The target is a sporulation repeat-containing protein from the Pseudomonas syringae group.

Target sequence: MDANGLSISWSVQLASMSNRANADNLQKTLRTQGYNAYIRTADGVNRVFVGPLIERAEADRLRDQLDKQQKLKGIVVRFQPERG

Starting antibody Fv, numbered sequentially along each chain: VH: QVQLQQSDAELVKPGASVKISCKASGYTLSEFIIHWVKQKPEQGLEWIGYIDTGDGSTKYNEKFKGKATLTADKSSSTAYMQLNSLTSEDSAVYFCKMAHPSYWGQGTTLTVSS VL: DIVMTQSQKFMSTSLGNRVSVTCKASQNVGNFVAWFQQKPGQSPKTLIYSTDLRASGVPDRFTGSGSGTDFTLTINNVQSEDLAEYFCQQSNNGILTFGGGTKLEIK

A model of the two together, with the target as the first chain:
């Protein structure tokens, strides 16, 4: 449990983009492939994620598959709730 | 701890409408995709459509256009499916589910009885 | 429209055996295939997505393989709790299409 009473979970960060339209396009592509994709924007950077996942090991495997299959190099990060 | 909690079972007469809800709890994203799926006994799973709770956009299976209407309330993290002009063919269990990583609601049984 | 075909409607096996459930797509669906387990009276449970990625909490005796049009769910060391129906699903075009299901019986 985190400090907010939520279960710890993980996402794969796939991109950091200054162009919001490019981030939106990547999000839509991931959603049409069946992933739950979301965007977090801060300091002029739009970050695209897939998740959250309850197990870190699942996130690691998803990161590796996305790199191999789609050349989307990602990092596994702890999921941060929007209100956070 | 993400859960999709659906509204209770419904028993209704032919010609009526129902609205089934699907509330996401333990999930703090304001934007997500909810798919709706129909299951009749012995007939497997049929995709009805999806809604993006962020912008309200939808996509429907052609078979369900005119039968189902998908809406969402972003502030309450709740998706809805309204089924119109009900017949006995609409009697089924209806599930909501998220995109992958996939979470399924518990199902809502709809019985249309004359 | 994409059709997902599970040619085996019923399968029977014994505890400890290995069983393979197959699914054929009517056209190339990339790797965007998932497998679900459904026990009587329950909602489906995701086992595998993206062809071979196990969902959280799924035992590693469940594995997925395939590409393009031919996909397989393999259950190694079958356990009594594996009595269920198994469905494949594609999501390559944002539309979900489900296979007809394969019921696994354990003797």
């Amino acid at each position: 449990m985190d400090a907010n009473g939520l279960s710890i979970s993980w996402s794969v960060q796939l991109a950091s983009m200054s162009n919001r339209a490019n981030a939106d396009n990547l999000q839509k592509t991931l959603r049409t492939q069946g992933y739950n994709a979301y965007i977090r924007t801060a300091d002029g950077v739009n970050r695209v994620f897939v998740g959250p996942l309850i197990e870190r090991a699942e996130a690691d495997r998803l990161r590796d598959q996305l790199d191999k299959q789609q050349k989307l190099k990602g990092i596994v990060v702890r999921f941060q709730p929007e209100r956070g | 701890q993400v859960q999709l909690q659906q509204s209770d079972a419904e028993l209704v007469k032919p010609g009526a409408s129902v609205k089934i809800s699907c509330k996401a709890s333990g999930y703090t994203l304001s934007e997500f995709i909810i798919h709706w799926v129909k299951q009749k006994p012995e007939q497997g799973l049929e995709w009805i459509g999806y809604i993006d709770t962020g912008d309200g956009s939808t996509k429907y299976n052609e078979k369900f256009k005119g039968k189902a209407t998908l809406t969402a309330d972003k502030s309450s993290s709740t998706a809805y499916m309204q089924l119109n002009s009900l017949t006995s063919e609409d009697s089924a269990v209806y599930f909501c589910k998220m995109a992958h990583p996939s979470y399924w609601g518990q199902g809502t049984t709809l019985t249309v009885s004359s | 429209d994409i059709v997902m075909t599970q040619s085996q409607k019923f399968m029977s096996t014994s505890l400890g055996n290995r069983v393979s459930v197959t699914c054929k797509a009517s056209q190339n669906v990339g790797n965007f295939v998932a497998w679900f387990q459904q026990k009587p009276g329950q909602s489906p449970k995701t086992l595998i997505y993206s062809t071979d990625l196990r969902a959280s909490g799924v035992p590693d005796r469940f594995t997925g393989s395939g590409s393009g049009t031919d996909f397989t769910l393999t259950i190694n060391n079958v356990q009594s709790e594996d009595l269920a129906e198994y469905f494949c699903q594609q999501s390559n075009n944002g539309i979900l299409t489900f296979g007809g299901g394969t019921k696994l019986e354990i003797k």

All structures and binding outcomes here were computed, and no affinity measurements support them.

## Trial 1: H:Leu29

The first mutation was H:Leu29Gly (H: and L: mark the antibody's heavy and light chains; target residues have no prefix). This CDR-H1 leucine packed against Tyr38, Phe79 and Glu82. The variant ranked far lower than the starting design, which remained the template, the best design so far. No reliable pose emerged. Glycine removes the side chain and loosens the backbone, so the loop probably lost a hydrophobic anchor.

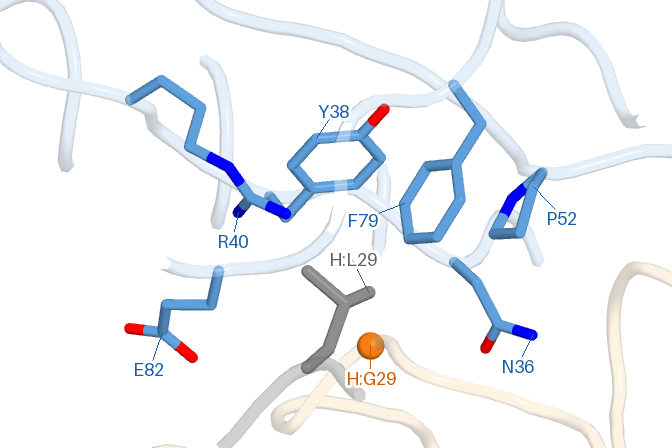
H:Leu29Gly near Tyr38, Phe79 and Glu82, with the old side chain in gray, the new residue in orange and target residues in blue. Each close-up shows one of several predicted models, with close polar atoms joined by dashes; the text follows the consensus of the predictions, so the two can differ.

## Trial 2: L:Ser91

L:Ser91Asn changed a CDR-L3 serine that hydrogen-bonded to the backbone of Gln33. It was predicted to strengthen binding and became the template. Asparagine bonded to the backbones of both Thr32 and Gln33, suggesting that a longer side chain reached this helix end better. Elsewhere, H:Glu31 gained a salt bridge to Arg31, H:Thr28 packed against Phe79, and H:Leu29 met Pro52.

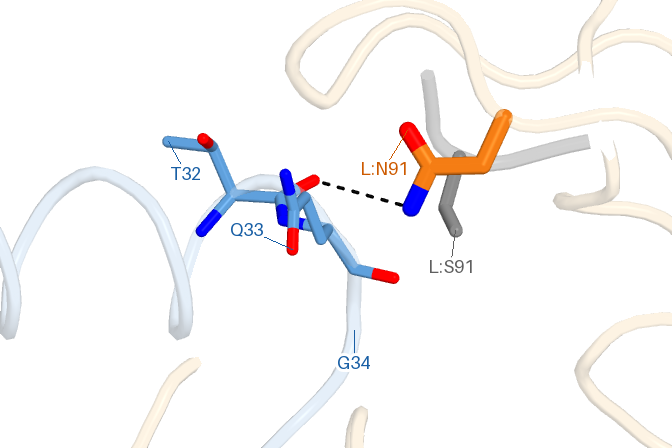
L:Ser91Asn beside Thr32, Gln33 and Gly34.

## Trial 3: CDR-H2, H3 and L2

Next came H:Ser57Glu/H:His100Tyr/L:Asp52Tyr/L:Arg54Gln. H:Ser57 had hydrogen-bonded to Lys28 and L:Asp52 to Gln65, while H:His100 rested against Tyr35 and Leu53, and L:Arg54 lay near the like-charged Arg61. The set was expected to hurt binding badly and was discarded. Without a dependable pose, no single mutation could be blamed, and any benefit from removing the charge repulsion was hidden.

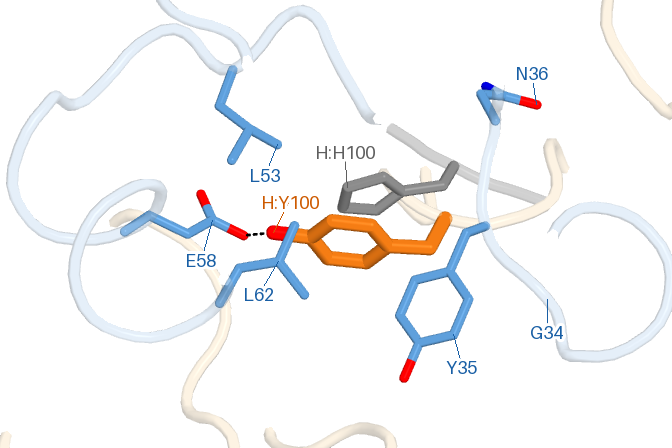
H:His100Tyr with Gly34, Tyr35, Asn36 and Leu53.

## Trial 4: H:Ile33

H:Ile33Asn put a polar residue where a CDR-H1 isoleucine leaned on Arg31. The ranking hardly moved, and the template stayed. Asparagine also packed against Arg31, so this contact apparently did not require a hydrophobic partner. Other contacts came and went, including a lost hydrogen bond from H:Ser57 to Lys28.

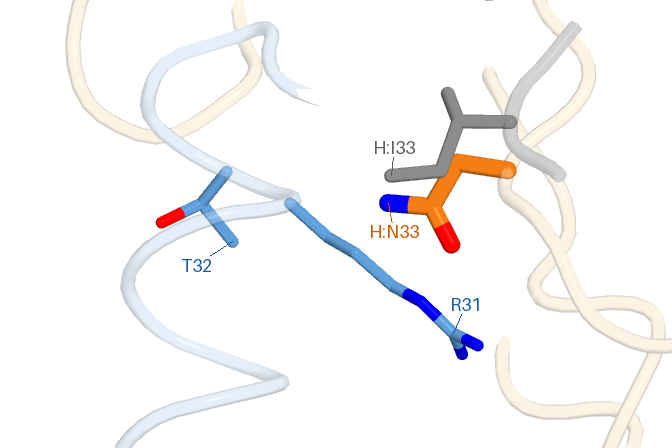
H:Ile33Asn next to Arg31 and Thr32.

## Trial 5: CDR-H2, H3, L1 and L2

This trial combined H:Asp52Ser/H:Ala99Gly/L:Phe32Arg/L:Asp52Ser. In the template, H:Asp52 formed salt bridges with Lys28 and Arg31, H:Ala99 sat against Gly34, L:Phe32 against Gln33, and L:Asp52 hydrogen-bonded to Gln65. Predicted binding weakened, so none was kept.

Both light-chain replacements preserved their contacts. H:Ser52, however, only grazed Arg31, and H:Gly99 scarcely reached Gly34. Lost charge pairing and looser packing were plausible causes, though the trial could not separate them.

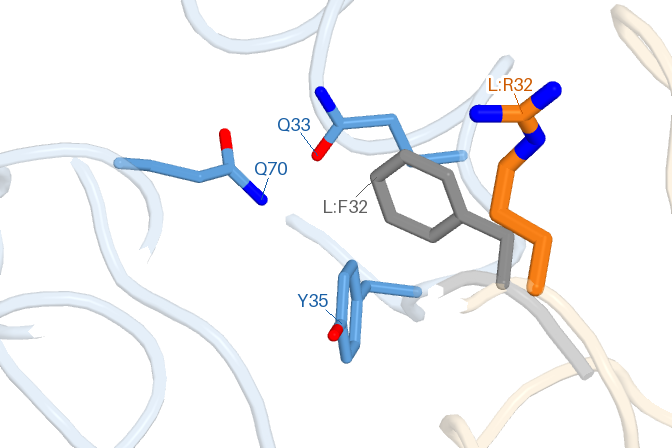
L:Phe32Arg among Gln33, Tyr35 and Gln70.

## Trial 6: H:His100

H:His100Ser removed the CDR-H3 ring that lay against Tyr35 and Leu53. This design ranked lower and was set aside. Serine made backbone-to-backbone hydrogen bonds with Gly34 and Asn36, but the packing disappeared, as did heavy-chain contacts with Lys28 and Phe79. Main-chain bonds apparently could not make up for a ring covering nonpolar surface.

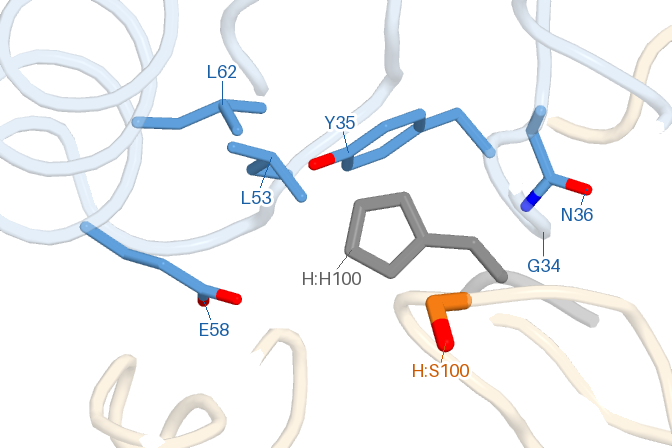
H:His100Ser near Gly34, Tyr35, Asn36 and Leu53.

## Trial 7: CDR-H1, L2 and L3

The mutations were H:Tyr27Trp/H:Leu29Ile/L:Ser56Asn/L:Gly94Leu. H:Tyr27 had no lasting target contact, and H:Leu29 touched Pro52. L:Ser56 packed against Glu55 and hydrogen-bonded to Glu58, while L:Gly94 paired its backbone with that of Thr32.

Together they were predicted to weaken binding sharply, and the template was retained. The complex could not be placed with confidence, leaving the cause open. In general, replacing glycine can forbid a backbone shape that a loop needs, and isoleucine's early branch makes it an imperfect substitute for leucine.

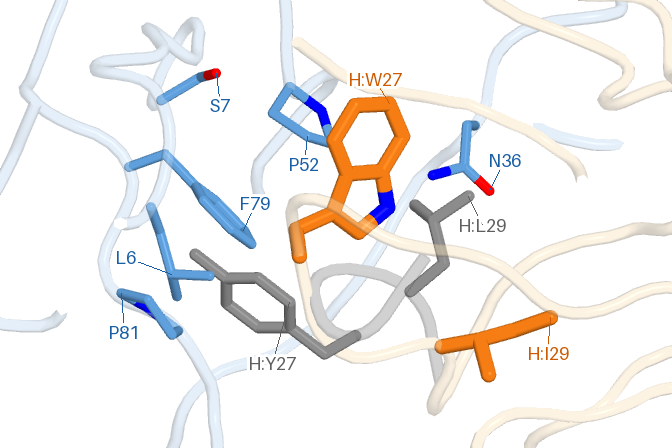
H:Leu29Ile and H:Tyr27Trp near Asn36, Pro52, Phe79 and Pro81.

## Trial 8: L:Asn91

L:Asn91Ala shortened the residue hydrogen-bonded to the backbones of Thr32 and Gln33. The mutation was expected to hurt, and asparagine stayed. Alanine made only glancing contact with Thr32, Gln33 and Gly34, and heavy-chain contacts with Lys28 and Pro52 lapsed. Like serine, it was probably too small to engage this site fully.

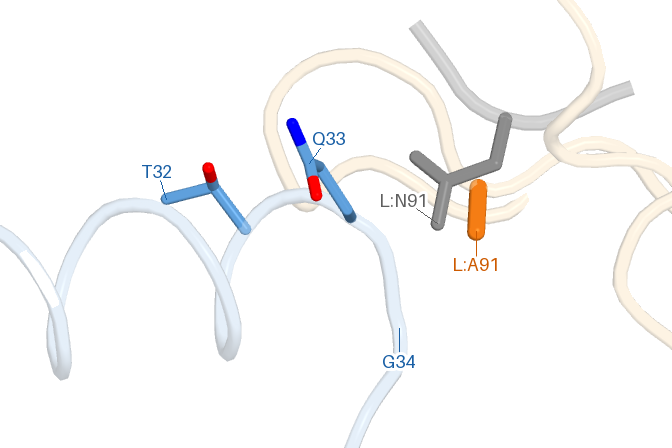
L:Asn91Ala facing Thr32, Gln33 and Gly34.

## Trial 9: H:Leu29

H:Leu29Ala trimmed the leucine resting on Pro52 to a methyl group. It ranked below the template and was dropped. Alanine merely brushed Tyr38. Because alanine does not loosen the backbone as glycine does, the two results together suggested that the leucine's nonpolar bulk itself mattered.

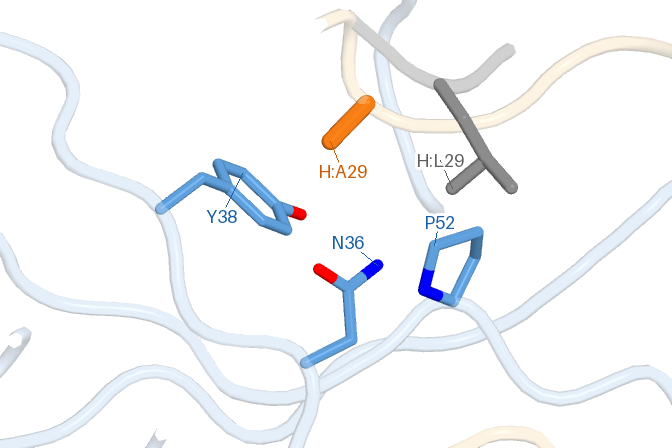
H:Leu29Ala with Asn36, Tyr38 and Pro52.

## Trial 10: The heavy-chain CDRs

H:Ser30Tyr/H:Glu31Trp/H:Asp52Trp/H:Pro101Trp introduced aromatic rings. H:Ser30 had hydrogen-bonded to Glu82, both acidic residues had paired with Arg31, H:Asp52 also with Lys28, and H:Pro101 had skimmed Pro52. A large loss of binding was predicted, and the set was rejected.

The antibody shifted on the target. H:Tyr30 and H:Trp31 packed against Phe79 and Glu82, H:Trp52 against Arg31, Asn36 and Ala37, and H:Trp101 against Leu53. Every ring found a partner, but the salt bridges were gone. The added bulk probably displaced a better-matched arrangement.

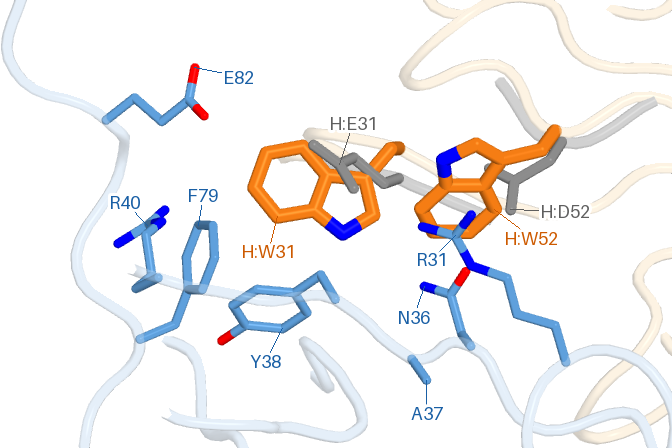
H:Glu31Trp and H:Asp52Trp near Arg31, Asn36, Tyr38 and Phe79, with the old binder laid onto the new pose.

## Trial 11: H:Tyr103

H:Tyr103Val replaced a CDR-H3 tyrosine in marginal contact with Ile54. The variant ranked lower and was not adopted. Valine made no persistent target contact, and H:Thr28 left Phe79. These small changes did not clearly explain the result.

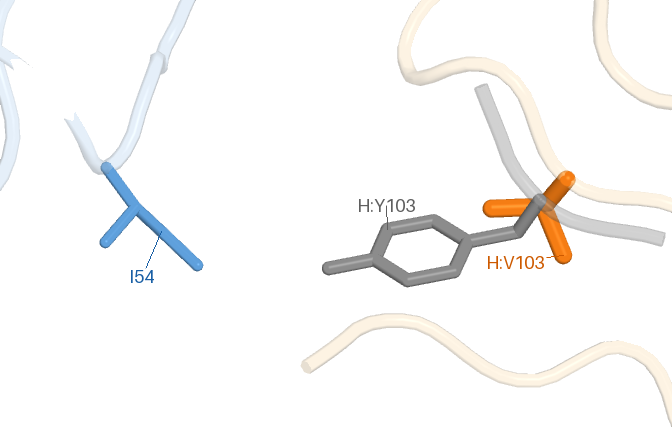
H:Tyr103Val near Ile54.

## Trial 12: L:Asn31

In CDR-L1, L:Asn31Phe exchanged an amide hydrogen-bonded to Gln65 for an aromatic ring. It was expected to help binding, and the variant became the template. Phenylalanine lay across Gln65, Gln69 and Gln70 on a target helix. Glutamines are polar at their tips, but their methylene groups and flat amides can support a ring. That broad contact probably outweighed a hydrogen bond for which water could compete.

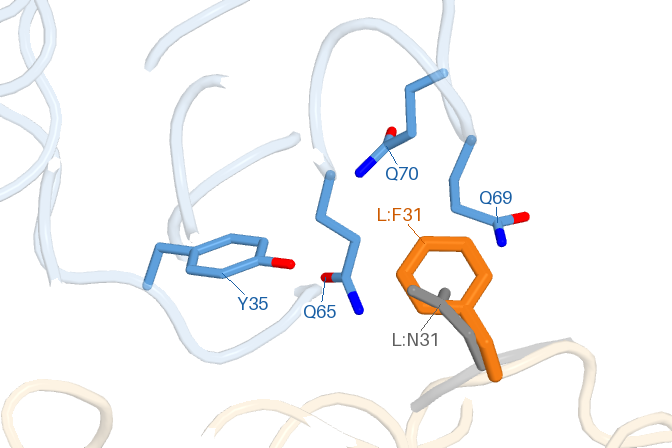
L:Asn31Phe alongside Gln65, Gln69 and Gln70.

## Trial 13: H:Ile33

H:Ile33Asn was tried on the new template, where isoleucine still touched Arg31. Predicted binding was essentially unchanged, and isoleucine was kept. Asparagine again preserved the packing. The salt bridge from H:Glu31 to Arg31 disappeared, among other shifts, hinting that this particular pair was dispensable.

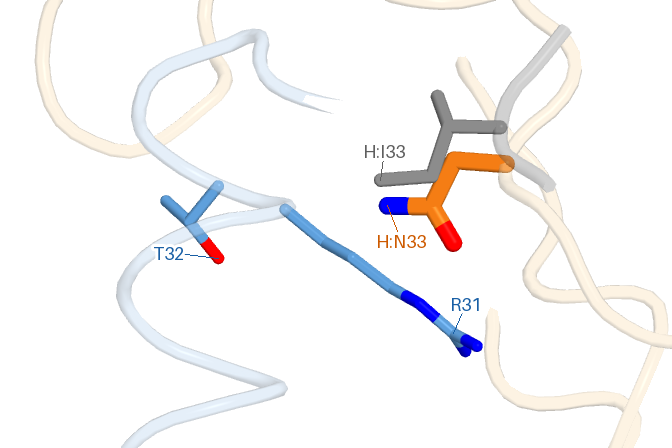
H:Ile33Asn beside Arg31 and Thr32.

## Trial 14: CDR-H2, H3, L2 and L3

H:Tyr50Thr/H:Ala99Gln/L:Leu53Ile/L:Asn91Ile were introduced together. H:Tyr50 had grazed Thr32, H:Ala99 packed against Gly34, and L:Leu53 lay on Arg61, Leu62 and Gln65. L:Asn91 bonded to the backbones of Thr32 and Gln33. The combination ranked higher and was carried forward as the template.

H:Gln99 kept the Gly34 contact and added hydrogen bonds to the backbones of Arg31 and Tyr35. L:Ile91 traded hydrogen bonding for packing against Thr32, Gln33 and Gly34. L:Ile53 retained Leu62 and Gln65, while H:Thr50 had no stable contact. Nearby, H:His100 engaged Asn36 and L:Phe32 reached Tyr35, although the heavy chain let go of Lys28.

A closer fit around Gly34 was a likely explanation, but no mutation could be credited alone. Isoleucine's presence suggested that L:91 needed enough size more than it needed polarity.

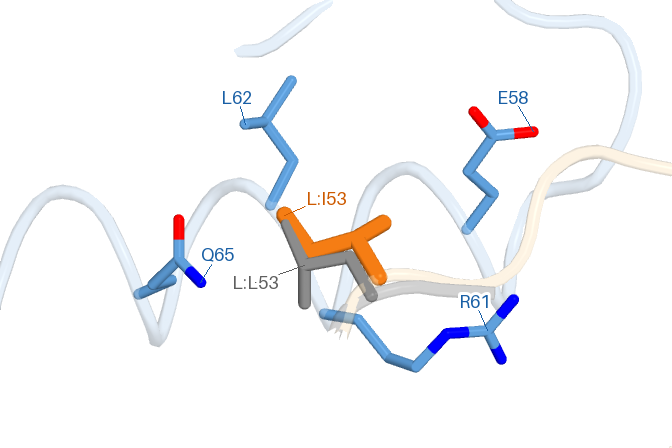
L:Leu53Ile against Glu58, Arg61, Leu62 and Gln65.

## Trial 15: CDR-H1, L1, L2 and L3

The next set was H:Ile33Leu/L:Phe32Thr/L:Ser50Arg/L:Asn93Gln. H:Ile33 touched Arg31, L:Phe32 covered Gln33 and Tyr35, L:Ser50 hydrogen-bonded to Tyr35 and Gln65, and L:Asn93 lightly contacted Thr32. The design ranked far lower, leaving the template in place.

L:Arg50 bonded to Gln33, Tyr35, Gln65 and Gln69, L:Gln93 paired backbones with Thr32, and H:Leu33 stayed on Arg31. However, L:Thr32 did not reach Tyr35, H:Gln99 lost its bond to Arg31, and CDR-H1 loosened at Glu82. Losing the ring or accommodating a bulky charge may have cost more than the new hydrogen bonds repaid.

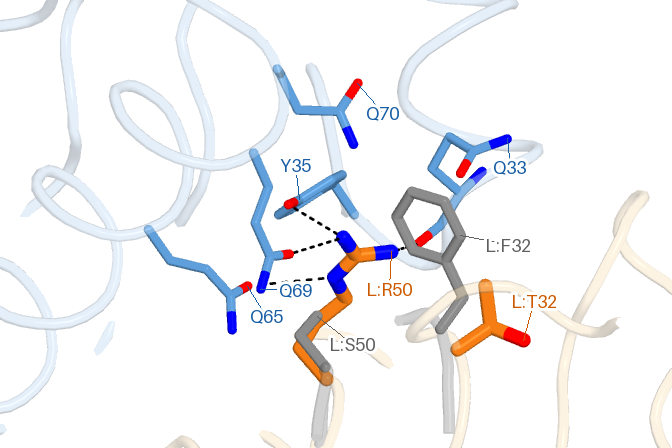
L:Ser50Arg and L:Phe32Thr around Gln33, Tyr35, Gln65 and Gln69.

## Trial 16: H:Tyr103

H:Tyr103Val was repeated, with the tyrosine still only brushing Ile54. It ranked about level with the template and was not kept. Valine again had no lasting contact. H:Pro101 gained packing on Ile54 and H:His100 on Gly51, while H:Gln99 lost its contacts with Arg31 and Gly34. These changes may have offset each other, and the contrast with trial 11 suggested that the mutation's effect depended on its background.

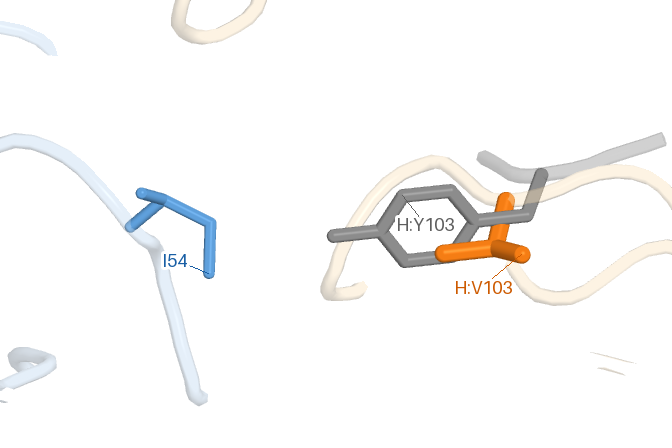
H:Tyr103Val with Ile54.

## What the target wants

The best design came from trial 14. It carried H:Tyr50Thr/H:Ala99Gln/L:Asn31Phe/L:Leu53Ile/L:Ser91Ile, had a confidently modelled interface, and ranked far higher than the start.

Final sequence: VH: QVQLQQSDAELVKPGASVKISCKASGYTLSEFIIHWVKQKPEQGLEWIGTIDTGDGSTKYNEKFKGKATLTADKSSSTAYMQLNSLTSEDSAVYFCKMQHPSYWGQGTTLTVSS VL: DIVMTQSQKFMSTSLGNRVSVTCKASQNVGFFVAWFQQKPGQSPKTLIYSTDIRASGVPDRFTGSGSGTDFTLTINNVQSEDLAEYFCQQINNGILTFGGGTKLEIK

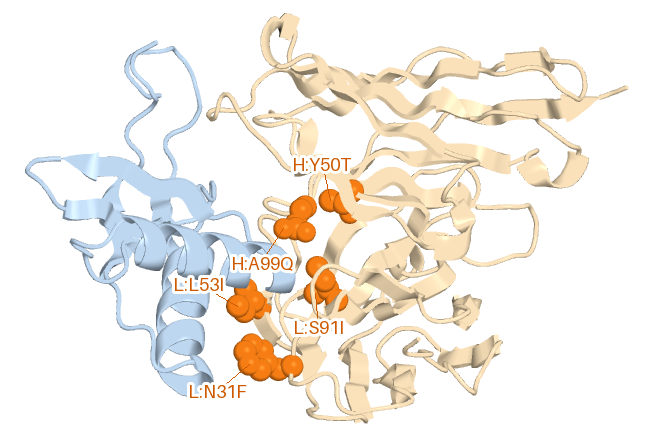
The final complex, with the target in pale blue, the binder in pale orange and side chains differing from the start as orange spheres.

The predictions favored a close fit along the target's Arg31 to Asn36 segment. That meant a medium-sized side chain at L:91, asparagine or isoleucine, and the histidine ring at H:100 against Tyr35 and Leu53. On either side, they favored leucine at H:29, against Tyr38, Pro52 and Phe79, and an aromatic ring at L:31 across Gln65, Gln69 and Gln70.

Support was less direct for glutamine at H:99 reaching the target backbone, aspartate at H:52 pairing with Arg31, and phenylalanine at L:32 covering Tyr35, since these changed only in groups. The same applied to the serines at L:50 and L:56, which bonded to Tyr35 and Glu58 respectively, and to glycine at L:94 beside Thr32. H:33 accepted either isoleucine or asparagine.

The predictions argued against shrinking H:29, H:100 or L:91, and against crowding the heavy-chain loops with large aromatics at the expense of their pairing with Arg31. Additional contacts were not enough to improve predicted binding when the fit around these positions was lost.